The site on the bacterial small ribosomal subunit protein bS20 posed a problem of charge. It was mostly helical and crowded with arginine and lysine, whose long, flexible side chains combine a positive tip with a hydrocarbon stem, and a binder had to accommodate both. All structures and binding effects described here were computed, and none was measured.

Target sequence: MANTFSALKRARQAKTRTMFNQRRKSRLRHAIRKLRRLLESKDIEGAKALLPQTFSIIDRAAKWGIIKKNTAARYKSRLTHRLNALSSKAA

Starting antibody Fv: VH: QVQLVQSGAEVKKPGASVKVSCKASGYTFTSYEMHWVRQAPGQRLEWMGDIMPEIGLTGYNQKFKGRVTITRDTSASTAYMELSSLRSEDTAVYYCARLVGDYFDSWGQGTLVTVSS VL: DIVMTQSPLSLPVTPGEPASISCRSRQSDDDDDDDGELAWYLQKPGQSPQLLIYKVSNRFSGVPDRFSGSGSGTDFTLKISRVEAEDVGVYYCFQGFDTPFTFGGGTKLEIK

Predicted structure:
């Protein structure tokens, strides 16, 4: 009986956190997809310009626990490798 | 209320091109990706590509690379899909769909494109 | 490409009876992030697809509670607790997190 109010509060907080995490995950996927498309279209300058913002979003997602730190590092490494490979061919 | 209204059915000969329009209403057109999905008779739904309307950036299924072009007119809240070098296998219903998160929450009514010699 | 495999291909059901449709995804590198993203669509005869379930188990607005989704990893299930005549159509699973986005082959639900 005494914990019914606390249980309702915890339920509301969990629902709110789930909604925020779902939004954050969708924003992460959108940001990565946008940068990948610039790379696919061989837009080196556009990809370079977007890279800092995309990495910030990836790093925040790892900090918030949306993805694991290893997953974040892998995203950044693969995106950097693709950009470097594209830049080498253009040179 | 979100609505996606597509242009009418088309009959084309092999080798021609077709351009299907999708007019959006009931939401901010530039805030969501617009995707194109087709369905040949008796076959599964097949993703063709999409556009990010604010910046015009597109992504394509490699199966259609070189034949599909997706564009938009932000002032008309309208997306377009053009498929060139049509073959009989391109006979299908073509849908536009709005992406929210990782799923399509709204679909156009579909546009039947028939390719026959 | 992520291949989505559905079973059964055809599902005749007596009205009022339950139905179950399976979907298996292949070749997702196993990242825990993947298991919350599956969606289910219904395409009724002559209509556009309509969203039933998103993120594995969430019913979309207006979808009756007789529809439920479950699963994790690579194996997912759509259940209809009591099939009604209006449920006739083709059911598709869908992944929208890795391009090309892909649909399952479909399960045609019919009243027998």
């Amino acid at each position: 009986m005494a914990n019914t109010f606390s249980a309702l509060k915890r339920a509301r907080q969990a629902k709110t956190r789930t909604m925020f995490n779902q939004r954050r995950k969708s924003r992460l996927r959108h940001a990565i997809r946008k940068l990948r498309r610039l790379l696919e279209s061989k837009d080196i300058e556009g990809a370079k310009a977007l890279l800092p913002q995309t990495f910030s979003i990836i790093d925040r997602a790892a900090k918030w626990g949306i993805i694991k730190k290893n997953t974040a590092a892998r995203y950044k490494s693969r995106l950097t490798h693709r950009l470097n490979a594209l830049s080498s061919k253009a040179a | 209320q979100v609505q996606l209204v597509q242009s009418g059915a088309e009959v084309k000969k092999p080798g021609a091109s077709v351009k299907v329009s999708c007019k959006a209403s009931g939401y901010t057109f530039t805030s969501y990706e617009m995707h194109w999905v087709r369905q040949a008779p008796g076959q599964r739904l097949e993703w063709m590509g999409d556009i990010m309307p604010e910046i015009g950036l597109t992504g394509y299924n490699q199966k259609f690379k070189g034949r599909v072009t997706i564009t938009r007119d932000t002032s008309a809240s309208t997306a377009y899909m053009e498929l060139s070098s049509l073959r009989s296998e391109d006979t299908a219903v073509y849908y536009c769909a709005r992406l929210v998160g990782d799923y399509f929450d709204s679909w156009g009514q579909g546009t039947l494109v028939t390719v026959s010699s | 490409d992520i291949v989505m495999t559905q079973s059964p291909l055809s599902l005749p059901v007596t009205p009022g009876e339950p139905a179950s449709i399976s979907c298996r995804s292949r070749q997702s590198d196993d990242d825990d992030d993947d298991d919350g993203e599956l969606a289910w669509y219904l395409q009724k005869p002559g209509q556009s697809p309509q969203l039933l379930i998103y993120k594995v188990s969430n019913r979309f607005s207006g979808v009756p509670d007789r529809f439920s989704g479950s699963g994790s990893g690579t194996d997912f299930t759509l259940k209809i607790s009591r099939v009604e005549a209006e449920d006739v159509g083709v059911y598709y699973c869908f992944q929208g997190f890795d391009t090309p986005f892909t649909f399952g082959g479909g399960t045609k639900l019919e009243i027998k």

H: and L: mark the antibody's heavy and light chains, each numbered sequentially, and residues without a prefix belong to the target. Each variant was built on and compared with the template, the best design up to that point.

The first variant changed H:aspartate 102 to glycine and L:glutamate 37 to leucine. Both original residues formed salt bridges with Arg29, and the glutamate also paired with Lys25. Predicted binding was greatly reduced. The model could not place the antibody reliably, probably because removing both acids together left Arg29 without a countercharge.

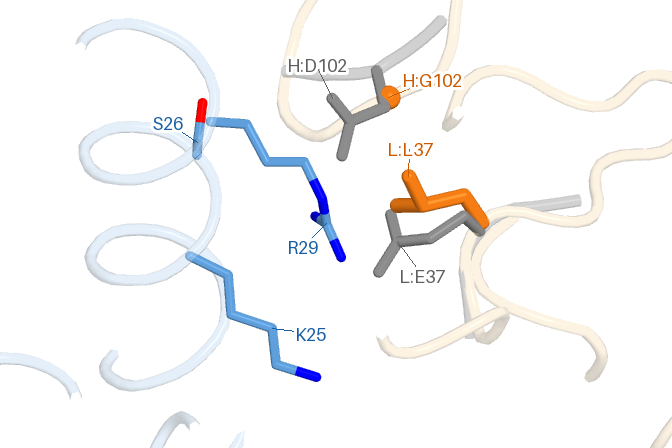
H:aspartate 102 to glycine and L:glutamate 37 to leucine near Lys25, Ser26 and Arg29, with old side chains gray, new ones orange and target residues blue. The close-ups each come from a single predicted structure, whose polar contacts are dashed; only those that persist from model to model count as bonds in the text.

H:glutamate 54 to aspartate was paired with L:glycine 96 to glutamate, at positions with no consistent target contact. The modelled interaction got much weaker, and its geometry was uncertain. The contacts did not explain this, though replacing a glycine may have disturbed CDR-L3.

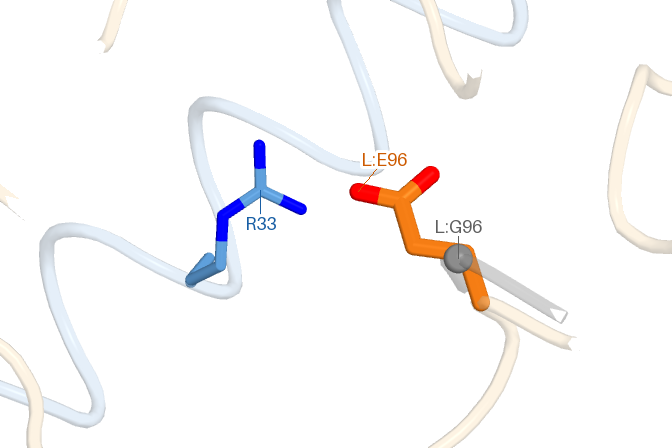
L:glycine 96 to glutamate near Arg33, overlaid on the template's pose.

In CDR-H2, a variant combined H:isoleucine 55 to valine with H:leucine 57 to phenylalanine. The isoleucine had rested against Lys34, and the leucine against Lys34, Arg37 and Leu38. Predicted binding was weaker, with no dependable pose. A shorter side chain beside a rigid ring may have fitted this patch less closely.

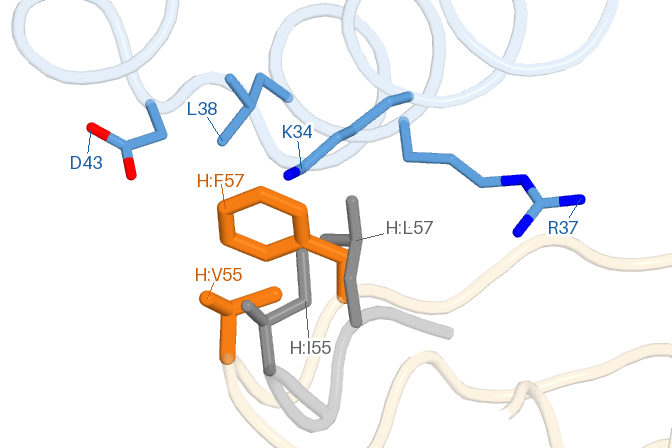
H:isoleucine 55 to valine and H:leucine 57 to phenylalanine near Lys34, Arg37 and Leu38.

Next came H:glutamate 33 to arginine and L:lysine 55 to arginine. The glutamate had hydrogen-bonded to His30 and formed a salt bridge with Arg33, while the lysine lay against Gln22. Predicted binding fell sharply, and no convincing arrangement emerged. The charge reversal facing Arg33 was the likelier cause, since it would turn attraction into repulsion.

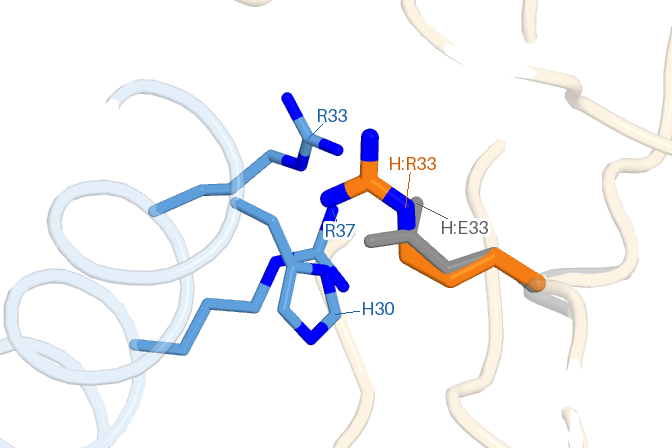
H:glutamate 33 to arginine near His30, Arg33 and Arg37, overlaid on the template's pose.

Another variant introduced aromatics through H:leucine 57 to tyrosine and L:aspartate 32 to tryptophan. The leucine had covered Lys34, Arg37 and Leu38, whereas the aspartate had no regular partner. The modelled interaction got weaker, and the pose was unresolved. As with phenylalanine, a ring at H:57 may have fitted poorly, although the bulky tryptophan could also have contributed.

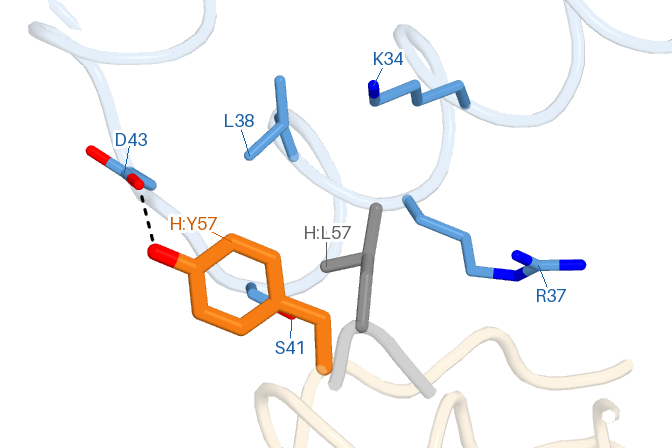
H:leucine 57 to tyrosine near Lys34, Arg37, Leu38 and Ser41.

H:glutamate 33 to lysine was then tried with H:leucine 57 to aspartate, altering the contacts with His30 and Arg33 and with the patch around Leu38, respectively. Predicted binding was much weaker, without a trustworthy pose. The lysine presumably repelled Arg33, while the short, charged aspartate would have been a poor substitute for leucine's nonpolar surface.

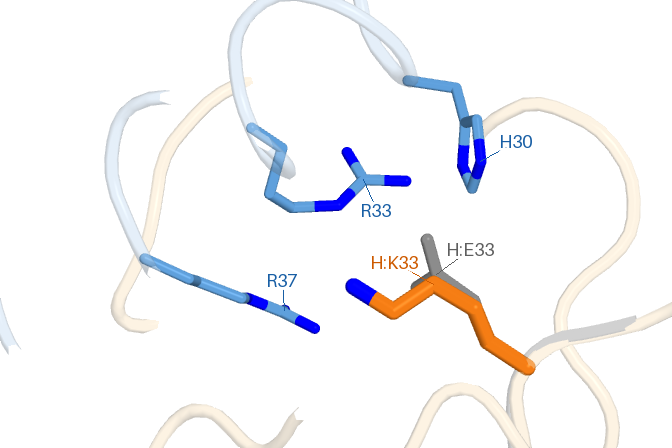
H:glutamate 33 to lysine near His30, Arg33 and Arg37, overlaid on the template's pose.

The mutations H:aspartate 50 to asparagine and H:glycine 59 to glutamate both lay near Arg37, which the aspartate held in a salt bridge and the glycine only grazed. A large reduction in predicted binding followed, and the complex could not be modelled with confidence. Neutral asparagine could not preserve the ion pair, and the glutamate may have lacked room or been repelled by Glu40.

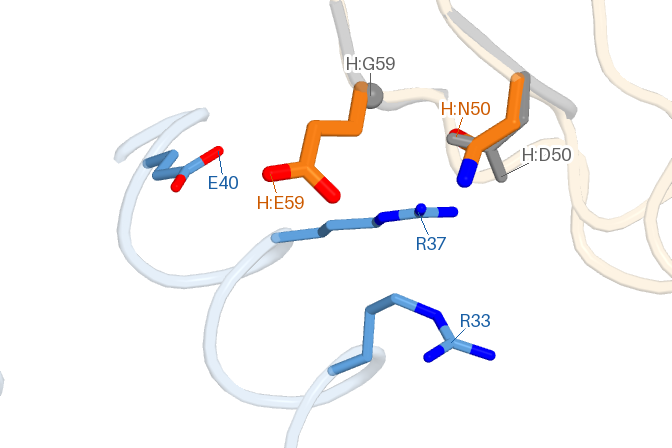
H:aspartate 50 to asparagine and H:glycine 59 to glutamate near Arg33, Arg37 and Glu40, overlaid on the template's pose.

One variant exchanged isomers, H:isoleucine 55 to leucine and H:leucine 99 to isoleucine. The former residue had leaned on Lys34 and the latter had brushed Arg33. Predicted binding was essentially unchanged, so the template was retained. Both new side chains made only marginal contact with those same partners. Arg33 gained a hydrogen bond from the H:Gly101 backbone and a salt bridge with H:Asp102, but L:Glu37 lost its bridge to Arg29, and these shifts may have cancelled.

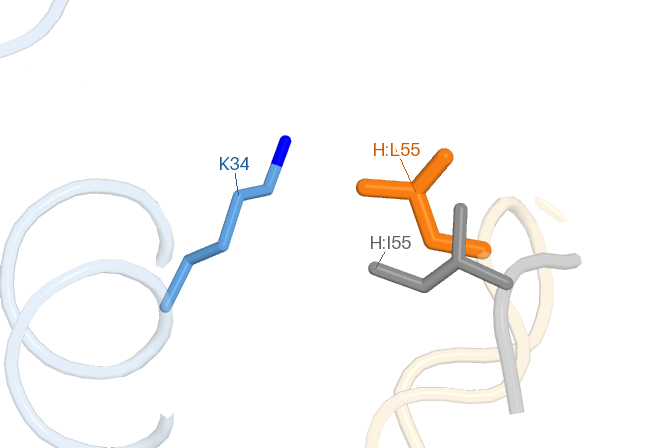
H:isoleucine 55 to leucine beside Lys34.

H:glutamate 33 to arginine returned, now with L:aspartate 32 to threonine. Of the original residues, only the glutamate engaged the target consistently, at His30 and Arg33. Predicted binding was strongly reduced, with no settled pose. Every variant with a positive charge at H:33 had now behaved this way, which implicated repulsion from Arg33, although that mutation was never tested alone.

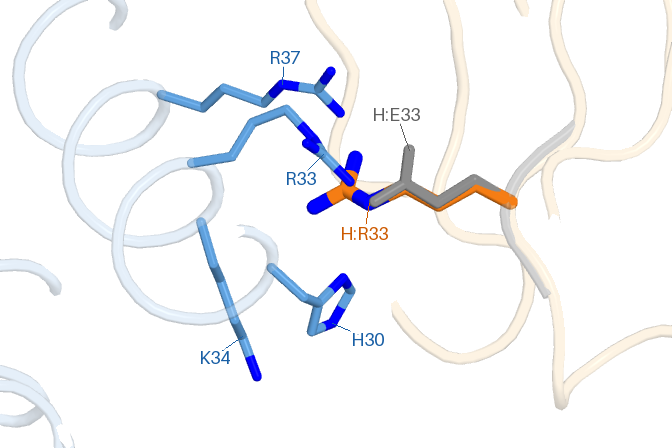
H:glutamate 33 to arginine near His30, Arg33, Lys34 and Arg37, overlaid on the template's pose.

Within the acidic run of CDR-L1, L:aspartate 31 to tyrosine accompanied L:aspartate 33 to threonine. The first had no persistent contact, and the second only skimmed Thr71. The modelled interaction stayed about as strong, and neither mutation was kept. The tyrosine lay against Arg78, the threonine found no lasting partner, and L:Glu37 lost its salt bridge to Lys25. The new packing may simply have offset that loss.

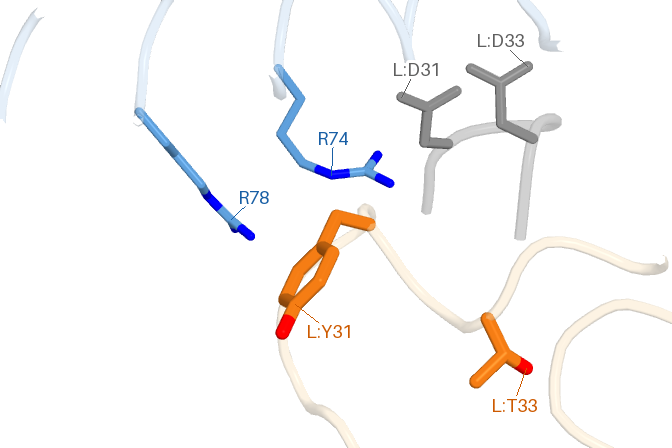
L:aspartate 31 to tyrosine and L:aspartate 33 to threonine near Arg74 and Arg78, with the template overlaid on the variant's pose.

H:glycine 59 to aspartate and L:aspartate 33 to asparagine altered residues in faint contact with Arg37 and Thr71, respectively. Predicted binding was far weaker, and the antibody's placement was doubtful. Since L:33 had tolerated losing its charge in the preceding variant, the acid at H:59 was the stronger suspect, again perhaps through crowding or proximity to Glu40.

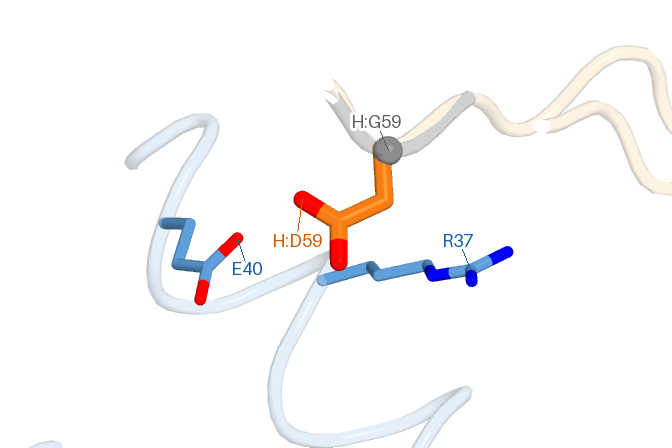
H:glycine 59 to aspartate near Arg37 and Glu40, overlaid on the template's pose.

A further variant took H:leucine 99 to lysine and L:glutamate 37 to valine. The leucine had sat at the edge of Arg33, and the glutamate had paired with Lys25 and Arg29. Predicted binding was reduced, and no reliable pose was found. Adding a positive charge near Arg33 while removing an acid probably worsened the overall match to this basic surface.

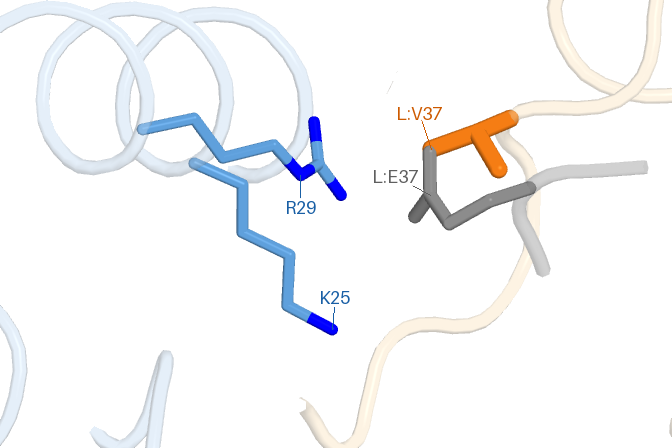
L:glutamate 37 to valine near Lys25 and Arg29.

H:tyrosine 32 to glutamine was combined with H:aspartate 50 to glutamate. The tyrosine had no stable contact, while the aspartate formed a salt bridge with Arg37. Predicted binding was improved, and this variant became the template. H:Glu50 bridged both Arg33 and Arg37, while H:Gln32 stayed clear of the target. The H:Gly101 backbone hydrogen-bonded to His30 and L:Thr99 to Arg37, although H:Glu33 and H:Met52 lost contact with His30. The extra methylene plausibly let the acid reach both arginines, but its effect was not isolated.

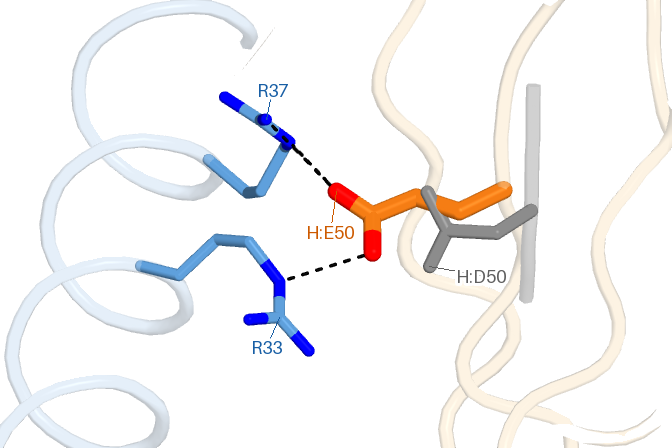
H:aspartate 50 to glutamate beside Arg33 and Arg37.

On that template, H:leucine 99 to tyrosine was tested with L:glycine 96 to serine. The leucine had lightly touched His30 and Arg33, and the glycine had no steady partner. The modelled interaction became far weaker, leaving the pose in doubt. The contacts offered little explanation, but the ring may have been too large, or L:96 may have needed glycine, as the earlier glutamate variant also suggested.

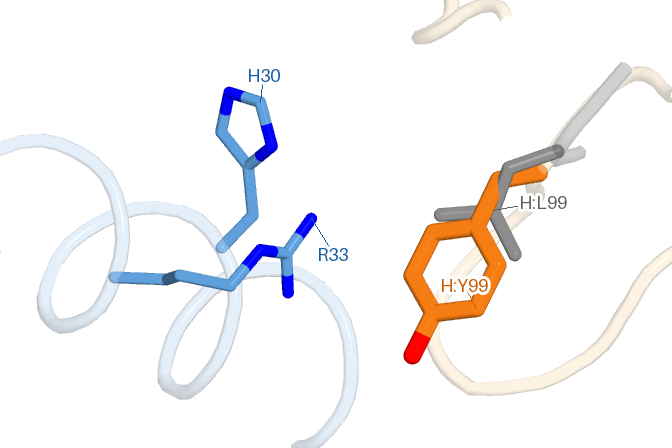
H:leucine 99 to tyrosine near His30 and Arg33.

L:glutamate 37 to leucine reappeared alongside L:threonine 99 to aspartate. By then the glutamate paired only with Arg29, and the threonine hydrogen-bonded to Arg37. Predicted binding was stronger, and both mutations passed into the template. L:Asp99 formed a salt bridge with Arg37 despite sitting near Glu40, and L:Leu37 stayed against Arg29. Elsewhere, L:Asp30 paired with Arg78 and L:Phe101 met Arg33. The new ion pair at Arg37 probably helped, and the leucine may have been tolerated because, unlike in the first variant, H:Asp102 remained to balance Arg29.

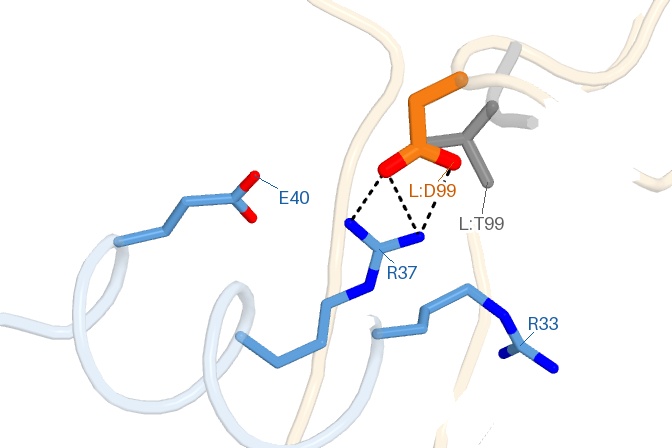
L:threonine 99 to aspartate near Arg33, Arg37 and Glu40.

The next pair was H:glycine 101 to aspartate and L:aspartate 32 to leucine. The glycine's backbone had hydrogen-bonded to His30, while the aspartate had come to touch Thr71 and hydrogen-bond to Tyr75. The modelled interaction got stronger, making this the new template. L:Leu32 nestled among Leu28, Arg29, Ile67 and Tyr75, its backbone hydrogen-bonding to Arg29, and H:Asp101 rested against Ser26. L:Asp30 left Arg78 and hydrogen-bonded to Tyr75, while the L:Asp31 backbone engaged Lys25. Filling a largely nonpolar pocket seemed the best explanation, though the added heavy-chain acid may have shared the credit.

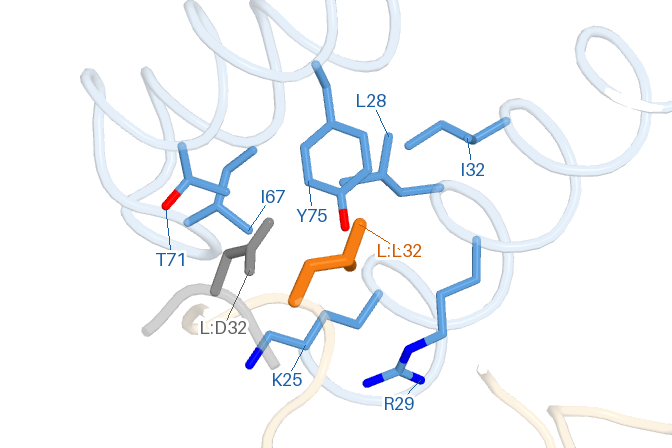
L:aspartate 32 to leucine among Leu28, Arg29, Ile67 and Tyr75.

H:methionine 52 to phenylalanine was then joined with H:aspartate 102 to glycine. The methionine had lain across His30 and Lys34, and the aspartate had hydrogen-bonded to Ser26 and paired with Arg29. Predicted binding was reduced, and the template stood. In a shifted pose, the ring additionally reached Arg33 and Arg37, while the glycine scarcely met Arg29. H:Asp101 took over the Arg29 salt bridge, and H:Glu54 and H:Ile55 engaged Lys34, but L:Asp31 lost its hold on Lys25, Ile67 and Lys68. The heavy-chain gains apparently did not repay the loss of H:Asp102 and the loosening of CDR-L1.

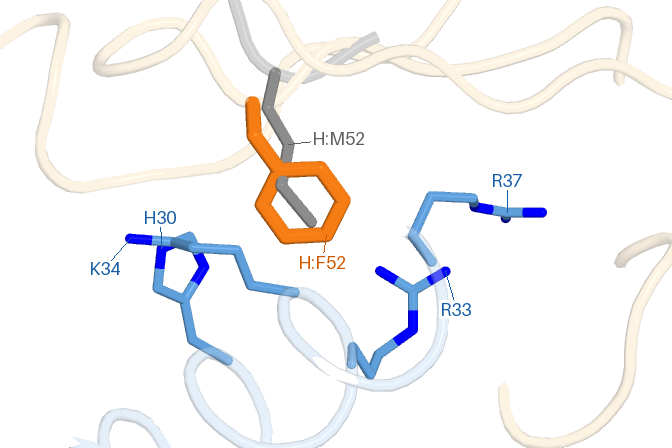
H:methionine 52 to phenylalanine near His30, Arg33, Lys34 and Arg37.

H:glutamate 50 to tryptophan came with L:aspartate 30 to isoleucine. The glutamate had bridged Arg33 and Arg37, while the aspartate had paired with Arg74, touched Thr71 and hydrogen-bonded to Tyr75. Predicted binding dropped steeply, and no credible pose remained. Hydrophobic replacements probably left arginines uncompensated at both ends of the site, and the tryptophan may also have caused crowding.

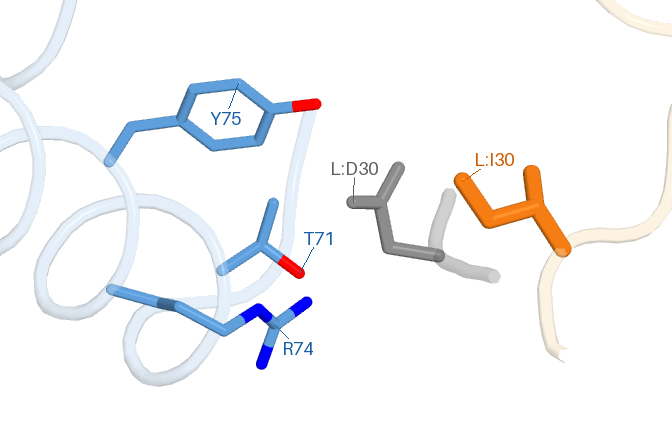
L:aspartate 30 to isoleucine near Thr71, Arg74 and Tyr75, overlaid on the template's pose.

The best design overall was the template carrying H:Gln32, H:Glu50, H:Asp101, L:Leu32, L:Leu37 and L:Asp99. Its predicted binding was far stronger than that of the starting antibody, and its interface was modelled with confidence.

Final sequence: VH: QVQLVQSGAEVKKPGASVKVSCKASGYTFTSQEMHWVRQAPGQRLEWMGEIMPEIGLTGYNQKFKGRVTITRDTSASTAYMELSSLRSEDTAVYYCARLVDDYFDSWGQGTLVTVSS VL: DIVMTQSPLSLPVTPGEPASISCRSRQSDDDLDDDGLLAWYLQKPGQSPQLLIYKVSNRFSGVPDRFSGSGSGTDFTLKISRVEAEDVGVYYCFQGFDDPFTFGGGTKLEIK

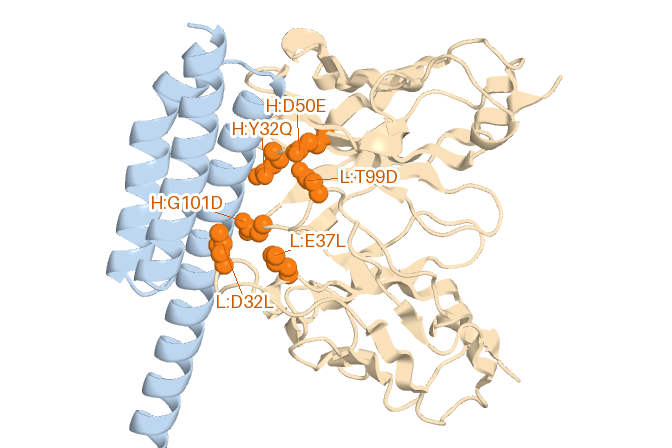
The whole final complex, with the target pale blue, the binder pale orange and side chains that differ from the start as orange spheres.

The predictions favored acids placed within reach of particular basic residues. H:Glu33, H:Glu50 and L:Asp99 served the cluster of Arg33, Arg36 and Arg37, H:Asp102 paired with Arg29, L:Asp34 with Lys25 and Arg29, and L:Asp30 with Arg74. L:Asp31 added hydrogen bonds around Lys25, Lys68 and Thr71. Between these charges, the models favored medium-sized nonpolar side chains: L:Leu32 in the pocket of Leu28, Ile67 and Tyr75, H:Leu57 by Leu38, and H:Met52 across His30 and Lys34. L:Leu37 and L:Phe97 lay along Arg29, and L:Phe101 along Arg33.

Because mutations always came in pairs, the warnings applied to individual positions only by inference. The predictions disfavored positive charge at H:33 or H:99, removal of the acid at H:50 or H:102, rings at H:57 or H:99, and replacement of the glycines at H:59 and L:96. Extra negative charge was not favored everywhere. It appeared to suit positions where it could reach a basic partner without crowding, while the target's nonpolar patches were better matched by leucine.